Scientist: The target is a DUF3892 domain-containing protein from Cellulomonas: MSIRITHIRLSDGIRDHEHITDVRWTSREDHGEGVSSSAAVVKWIDKEGGRAFVGSNGTEQRVTTVHPAFGTAHLRTCADGSWTDNLLALDEF

The starting nanobody is: DVQLVESGGGSVQAGGSLRLSCAASGKTLSDLGIGWFRQAPGKEREGVAAGRLEYGMLYYADSVKGRFTVSLDNAENTVYLQMNSLKPEDTALYYCAASLSRSMFSLSPENYDYWGQGTQVTVSS

Predicted starting complex, target first:
């Protein structure tokens, strides 16, 4: 099971990774649509090996989880061994 | 083994609401992949909603998004399908399904190991 994140919801209108509260996503297998909290997606990736992506066609980037020593676990995209900010480029919902 | 029993079907006028129940025995539903499916006469069974409810990973087919909602009552080991703004096109036999694979939940029926008997929903104009 893998998903594509298409939209983000931000707390307080602050556009950074720790303020992404919810994501809208589609199944990459059947194109059904869901909305989940960022915390739910973090747990699903960490605990059940869920796979999440941003983008389409040869430009997809894998979503990873980030567990800072201080602060909230959150989602980020990654490419070529480095974190990227493709989640923050998504439209809000 | 897992046994699934649907209930709550019935007849309603367009624009109305119904809540379906799927009570499970044998295994805890929060440990399973869950799906709701429907089959109208002369059509193939289609996925309506699917998810891994313990983590809140839940999604819907385009035809029902915004109108249908799935929820879980862990104490009763029961999953619900709340159906609002019903249309005649929603008329079908509705099934719940469960998968033993925790990472496999989809709108495709072939990924599910256990099925209920179905409950009929009829929506009149």
């Amino acid at each position: 099971m893998s998903i594509r994140i298409t939209h983000i919801r931000l707390s307080d209108g602050i556009r950074d990774h720790e303020h992404i509260t919810d994501v809208r996503w589609t199944s990459r297998e059947d194109h059904g649509e869901g909305v989940s909290s960022s915390a739910a997606v973090v747990k699903w990736i960490d605990k059940e090996g869920g796979r999440a992506f941003v983008g389409s066609n040869g430009t997809e980037q894998r979503v990873t989880t980030v567990h800072p020593a201080f602060g909230t676990a959150h989602l980020r995209t990654c490419a070529d061994g480095s974190w990227t900010d493709n989640l923050l480029a998504l439209d809000e919902f | 083994d897992v046994q699934l029993v649907e209930s709550g079907g019935g007849s309603v006028q367009a624009g109305g609401s119904l809540r379906l129940s799927c009570a499970a025995s044998g295994k805890t539903l929060s440990d399973l992949g869950i799906g709701w499916f429907r089959q109208a006469p002369g059509k193939e069974r289609e996925g309506v909603a699917a998810g891994r409810l313990e983590y809140g990973m839940l999604y819907y087919a385009d035809s029902v998004k915004g109108r249908f909602t799935v929820s879980l009552d862990n104490a009763e080991n029961t999953v619900y399908l709340q159906m609002n703004s019903l249309k005649p096109e929603d008329t079908a036999l509705y099934y719940c399904a469960a998968s033993l694979s925790r990472s496999m939940f989809s709108l495709s029926p072939e990924n599910y190991d256990y099925w209920g008997q179905g409950t009929q929903v009829t929506v009149s104009s």

Where do they meet?

Colleague: Structures and binding outcomes here are all computed, not measured, and numbering is sequential along each chain. In the binder's CDR2, R52 forms a salt bridge with target E48, Y55 lies against the same helical region, and M57 contacts target W25, V41 and W44. Binder Y59 covers neighbouring strands and loops, while framework Y60 and K65 hold target E33. In CDR3, F105 meets target M1 and W44, and L107 meets target D30.

Scientist: Would G56T+S106I hurt the binder's grip?

Colleague: Yes, predicted binding is far weaker. In the parent, G56 hydrogen-bonds through its backbone to target S36, and S106 grazes target E29 and D30. The variant has no reliable pose. Branched side chains may crowd these spots, but neither substitution can be singled out.

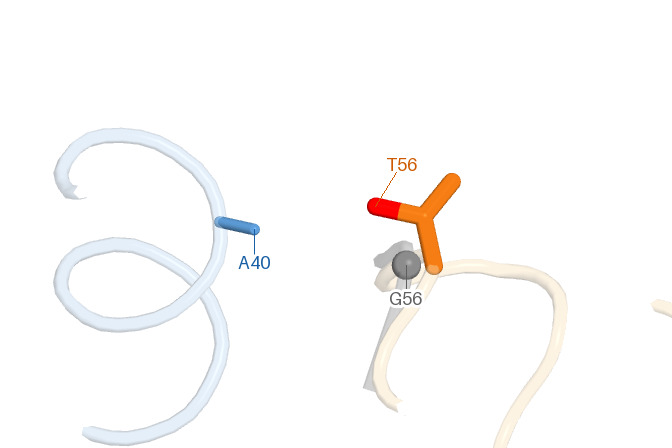
G56T on the parent's pose near target A40, with the old side chain gray, the new one orange and target residues blue. Only one of the repeated predictions is pictured each time, with dashes for its possible hydrogen bonds; some don't hold up in repeat predictions, and the text doesn't count them.

Scientist: Will S103H let the binder engage more strongly?

Colleague: No, less strongly, according to the prediction. Serine and histidine at this CDR3 position both just brush target M1 and E48, so the contacts don't explain the loss.

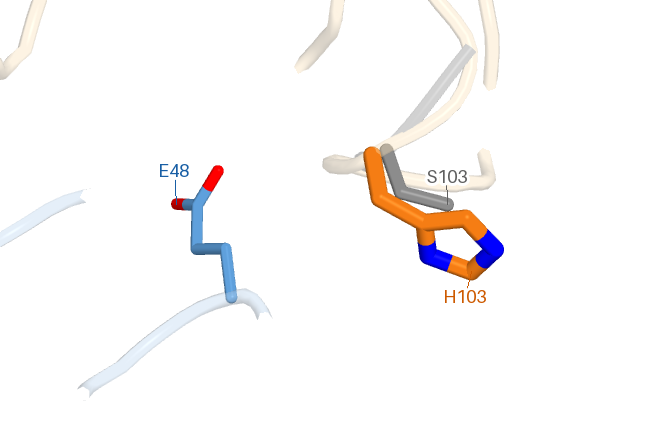
S103H beside target E48.

Scientist: Which direction does affinity move with R52H+R102Y?

Colleague: Predicted affinity drops sharply. The parent's R52 pairs with target E48, which R102 also skims, and the variant cannot be placed with confidence. Removing two positive charges near that glutamate is a plausible cause.

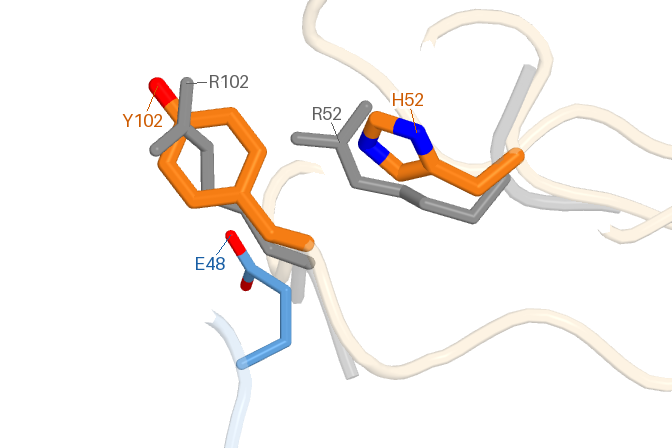
R52H and R102Y around target E48.

Scientist: Is Y55F+L58S a stronger binder?

Colleague: Yes, it is predicted to be stronger, and becomes the parent. F55 lacks tyrosine's hydroxyl but still rests on target K43, K47 and E48, whose carbon stems can suit a nonpolar ring. S58, like the leucine, only grazes target W25 and G34 through S36. The unchanged contacts don't reveal which substitution helps.

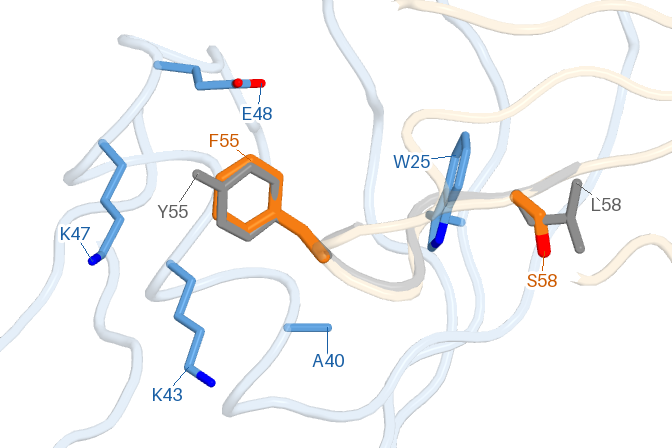
Y55F and L58S with target W25, A40, K43, K47 and E48.

Scientist: How does R102I+L107Y compare with this parent?

Colleague: Its computed affinity falls far short, and no dependable pose emerges. In the parent, L107 sits against target D30 and R102 lightly touches target E48. The larger ring might fit poorly, or the lost charge might matter.

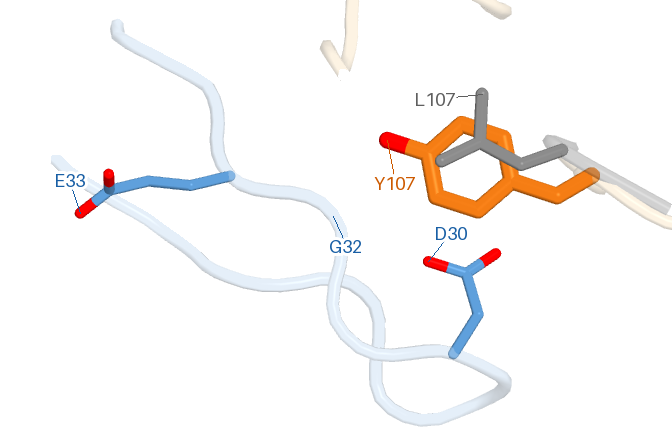
L107Y on the parent's pose, with target D30, G32 and E33.

Scientist: Would G56A weaken the grip?

Colleague: No, binding is expected to hold steady, and the parent stays. A56 loses the backbone hydrogen bond to target S36 and only brushes S36 and A40, while binder F55 gains contact with target W44. Those changes may offset each other.

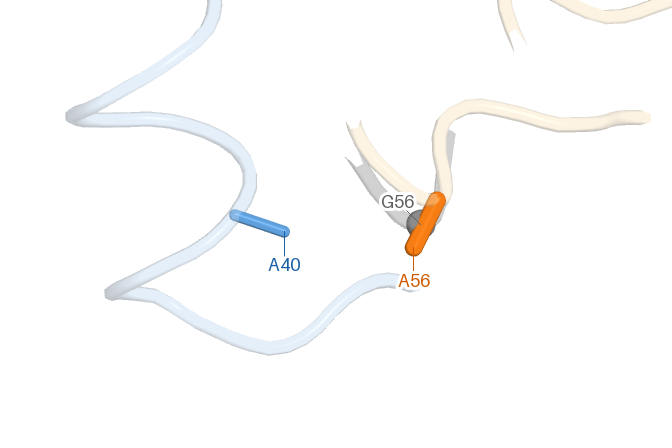
G56A near target A40.

Scientist: Will M57F+S103V make the binder engage more strongly?

Colleague: No, modelled binding is much weaker, with no trustworthy pose. The parent's M57 nestles among target W25, A40, V41 and W44, whereas S103 makes only glancing contacts. A rigid ring may not fit where flexible methionine does, though the valine could also contribute.

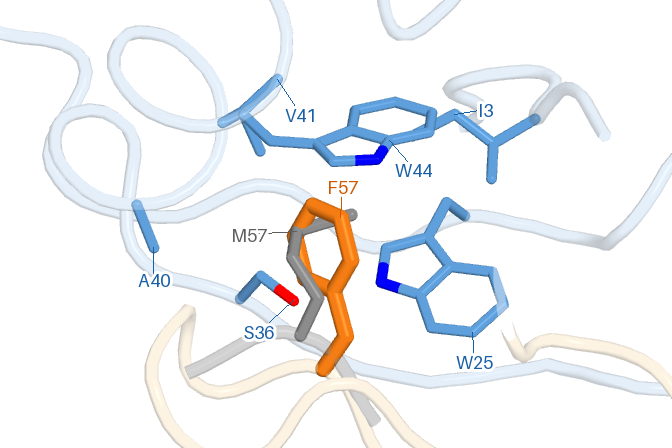
M57F among target I3, W25, S36, A40, V41 and W44.

Scientist: Which way does affinity go with R102P+S108Y?

Colleague: Upward in the prediction, and both substitutions carry forward. S108 has no steady target contact, but Y108 lies against target E29 and D30 and hydrogen-bonds to the E29 backbone. P102 skims target E48 as arginine does, so a charge there appears dispensable. Tyrosine's longer reach is the likelier explanation, although proline could also help by stiffening CDR3. Binder K65 gains packing against target E33 too.

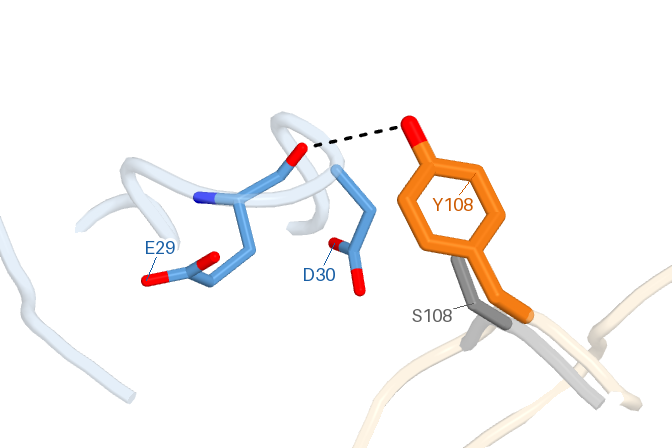
S108Y beside target E29 and D30.

Scientist: Is F55D+S106R a stronger binder?

Colleague: No, it is predicted to be far weaker, and its placement is uncertain. Aspartate would replace the ring lying on target K43, K47 and E48 with a short, charged group that E48 may repel. Arginine also adds bulk where S106 just reaches target D30, so either could be responsible.

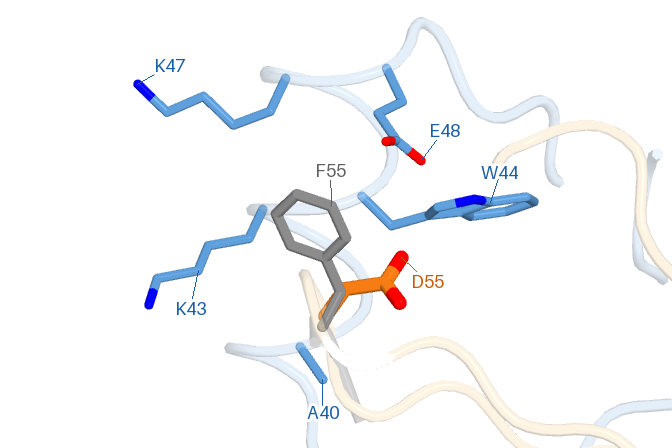
F55D on the parent's pose, with target A40, K43, W44, K47 and E48.

Scientist: How does F55I compare with the parent?

Colleague: It outperforms the parent in predicted affinity and replaces it. I55 keeps target K43 and E48 but trades K47 for W44. As the only substitution, it earns the credit, probably because a compact, branched hydrophobe fits well against that tryptophan.

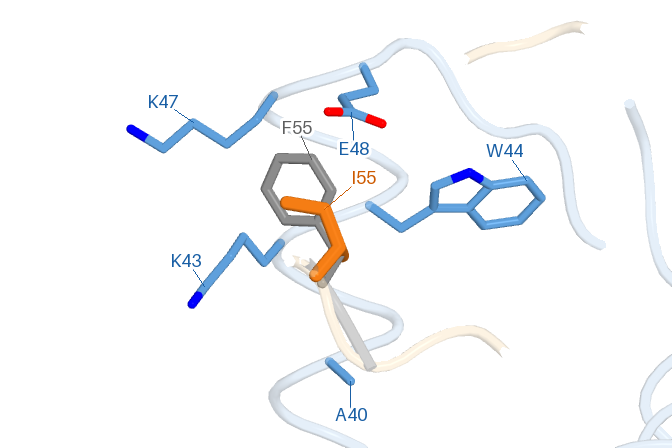
F55I with target A40, K43, W44, K47 and E48.

Scientist: Would E54S+S103A hurt the grip?

Colleague: Yes, it is expected to weaken binding. Position 54 in CDR2 has no steady target contact before or after. A103 grazes target M1, as serine does, and also E48. Such faint contacts offer no clear explanation.

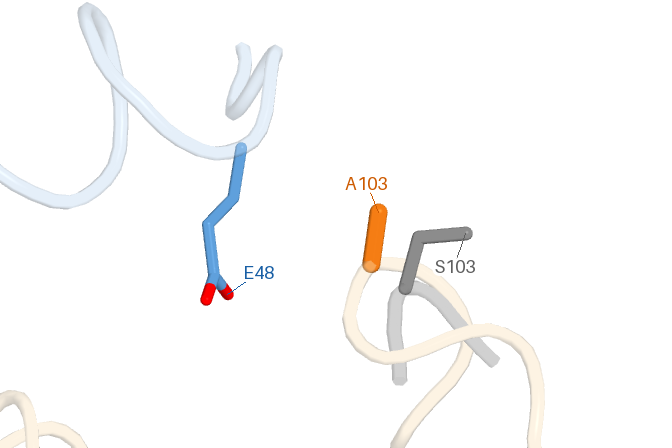
S103A near target E48.

Scientist: Will I55T+Y108L strengthen engagement?

Colleague: No, computed binding is much weaker. T55 retains target K43 and E48 but loses W44. L108 retains target D30 but loses both the packing and the hydrogen bond with E29. Threonine may be too small and polar, and leucine has no hydroxyl to offer, though their shares of the loss are unknown.

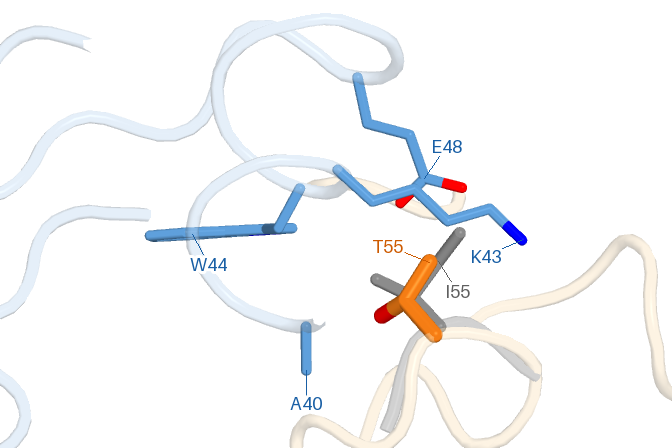
I55T with target A40, K43, W44 and E48.

Scientist: Where does affinity move with M57K+L107G?

Colleague: Steeply downward in the prediction, leaving no reliable pose. Lysine would bring a charge into methionine's hydrophobic niche among target W25, V41 and W44. Glycine removes the side chain resting on target D30 and may loosen the backbone that hydrogen-bonds to it. Both could be costly.

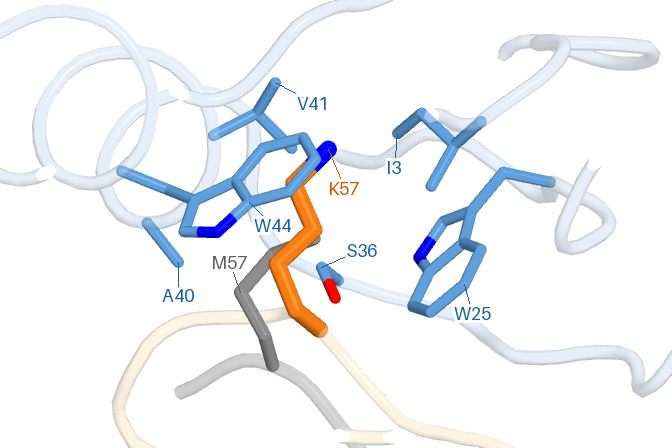
M57K on the parent's pose, with target I3, W25, S36, A40, V41 and W44.

Scientist: Does Y59R+S103R bind more strongly?

Colleague: No, it is modelled as a far weaker binder, without a settled position. The parent's Y59 spans target M1, W25, S27, D30, G32 and E33 and hydrogen-bonds to D30. Arginine may not reproduce that ring's packing despite the nearby acids. The other arginine adds bulk where S103 merely brushes target M1.

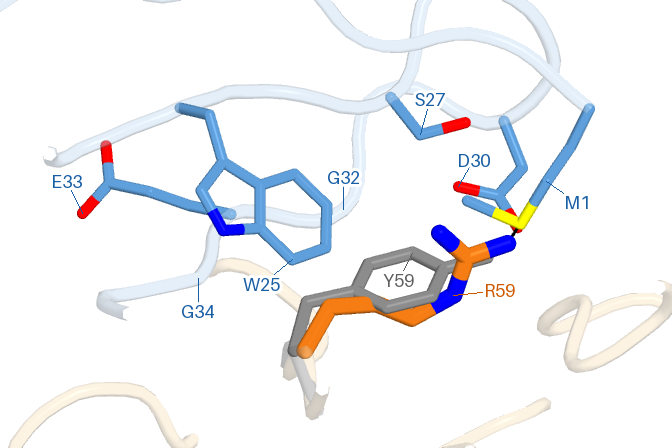
Y59R with target M1, W25, S27, D30, G32, E33 and G34.

Scientist: How does R52K+I55F measure up to the parent?

Colleague: It falls far short in predicted affinity. K52 keeps the salt bridge to target E48 but loses arginine's packing there, and binder K65 loses packing on target E33. F55 keeps isoleucine's partners and adds target K47, yet the earlier single substitution favors isoleucine. The reversal probably explains some of the loss, and charge alone may not suffice at 52.

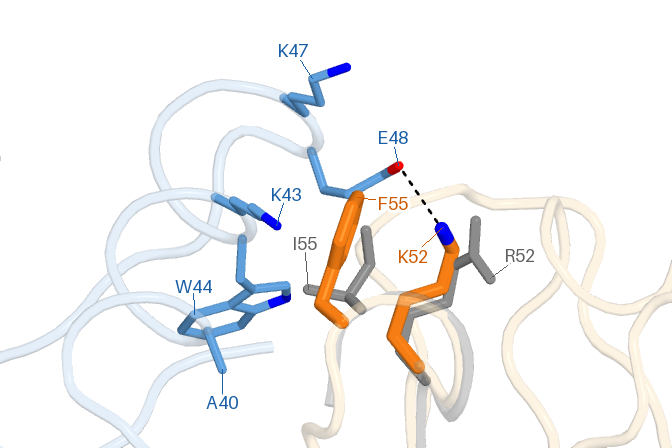
R52K and I55F with target A40, K43, W44, K47 and E48.

Scientist: Would Y59H+F105V loosen the grip?

Colleague: No, predicted binding is about the same, so the parent is retained. H59 keeps the hydrogen bond to target D30 and packing on W25, S27, G32 and E33, suggesting that a smaller polar ring can serve. V105 only grazes target M1, where phenylalanine rests on M1 and W44. A new backbone hydrogen bond between binder S103 and target M1 may compensate.

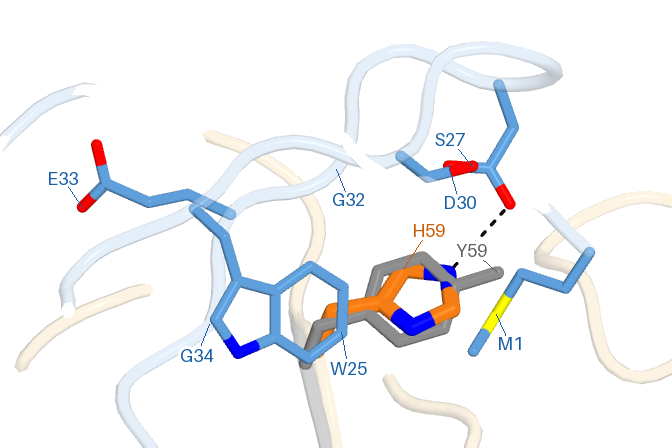
Y59H with target M1, W25, S27, D30, G32, E33 and G34.

Scientist: Will I55L+Y59W give stronger engagement?

Colleague: No, expected binding is far weaker, with no convincing pose. Leucine changes the branching that meets target K43, W44 and E48. Tryptophan enlarges the ring beside target W25 and may disrupt the hydrogen bond to D30. Either shape could be a poor fit.

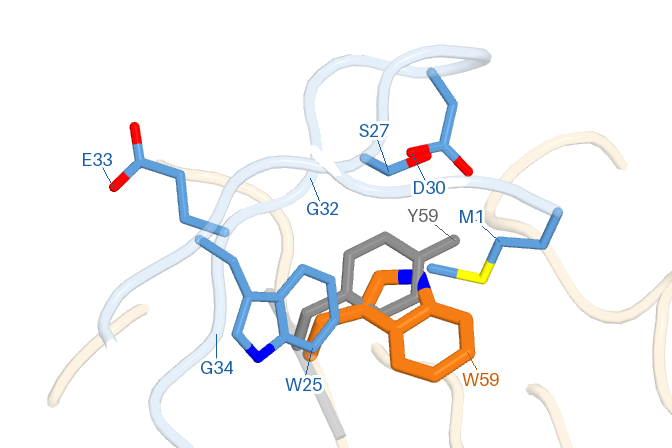
Y59W with target M1, W25, S27, D30, G32, E33 and G34.

Scientist: Which design is best overall?

Colleague: The one carrying Y55I+L58S+R102P+S108Y, predicted to bind far better than the start, with a confidently modelled interface: DVQLVESGGGSVQAGGSLRLSCAASGKTLSDLGIGWFRQAPGKEREGVAAGRLEIGMSYYADSVKGRFTVSLDNAENTVYLQMNSLKPEDTALYYCAASLSPSMFSLYPENYDYWGQGTQVTVSS

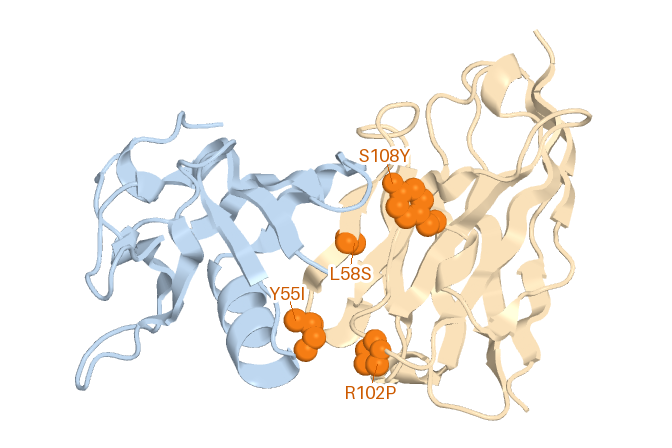
The final complex, with the target pale blue, the binder pale orange and side chains that differ from the start as orange spheres.

Scientist: What does this target want from a binder?

Colleague: The predictions favor a CDR2 with arginine at 52 against target E48, isoleucine at 55 against target W44, and methionine at 57 among target W25, V41 and W44. Position 59 suits a ring that hydrogen-bonds to target D30: tyrosine, or histidine when paired with F105V. Position 56 accepts glycine or alanine, and framework Y60 and K65 hold target E33. In CDR3, the favored design has L107 on target D30 and Y108 reaching target E29, accompanied by P102.

The predictions argue against charge at 55 or 57, larger rings at 57 or 59, and replacing S103. Most of those warnings come from paired substitutions, so they are less certain for any single position.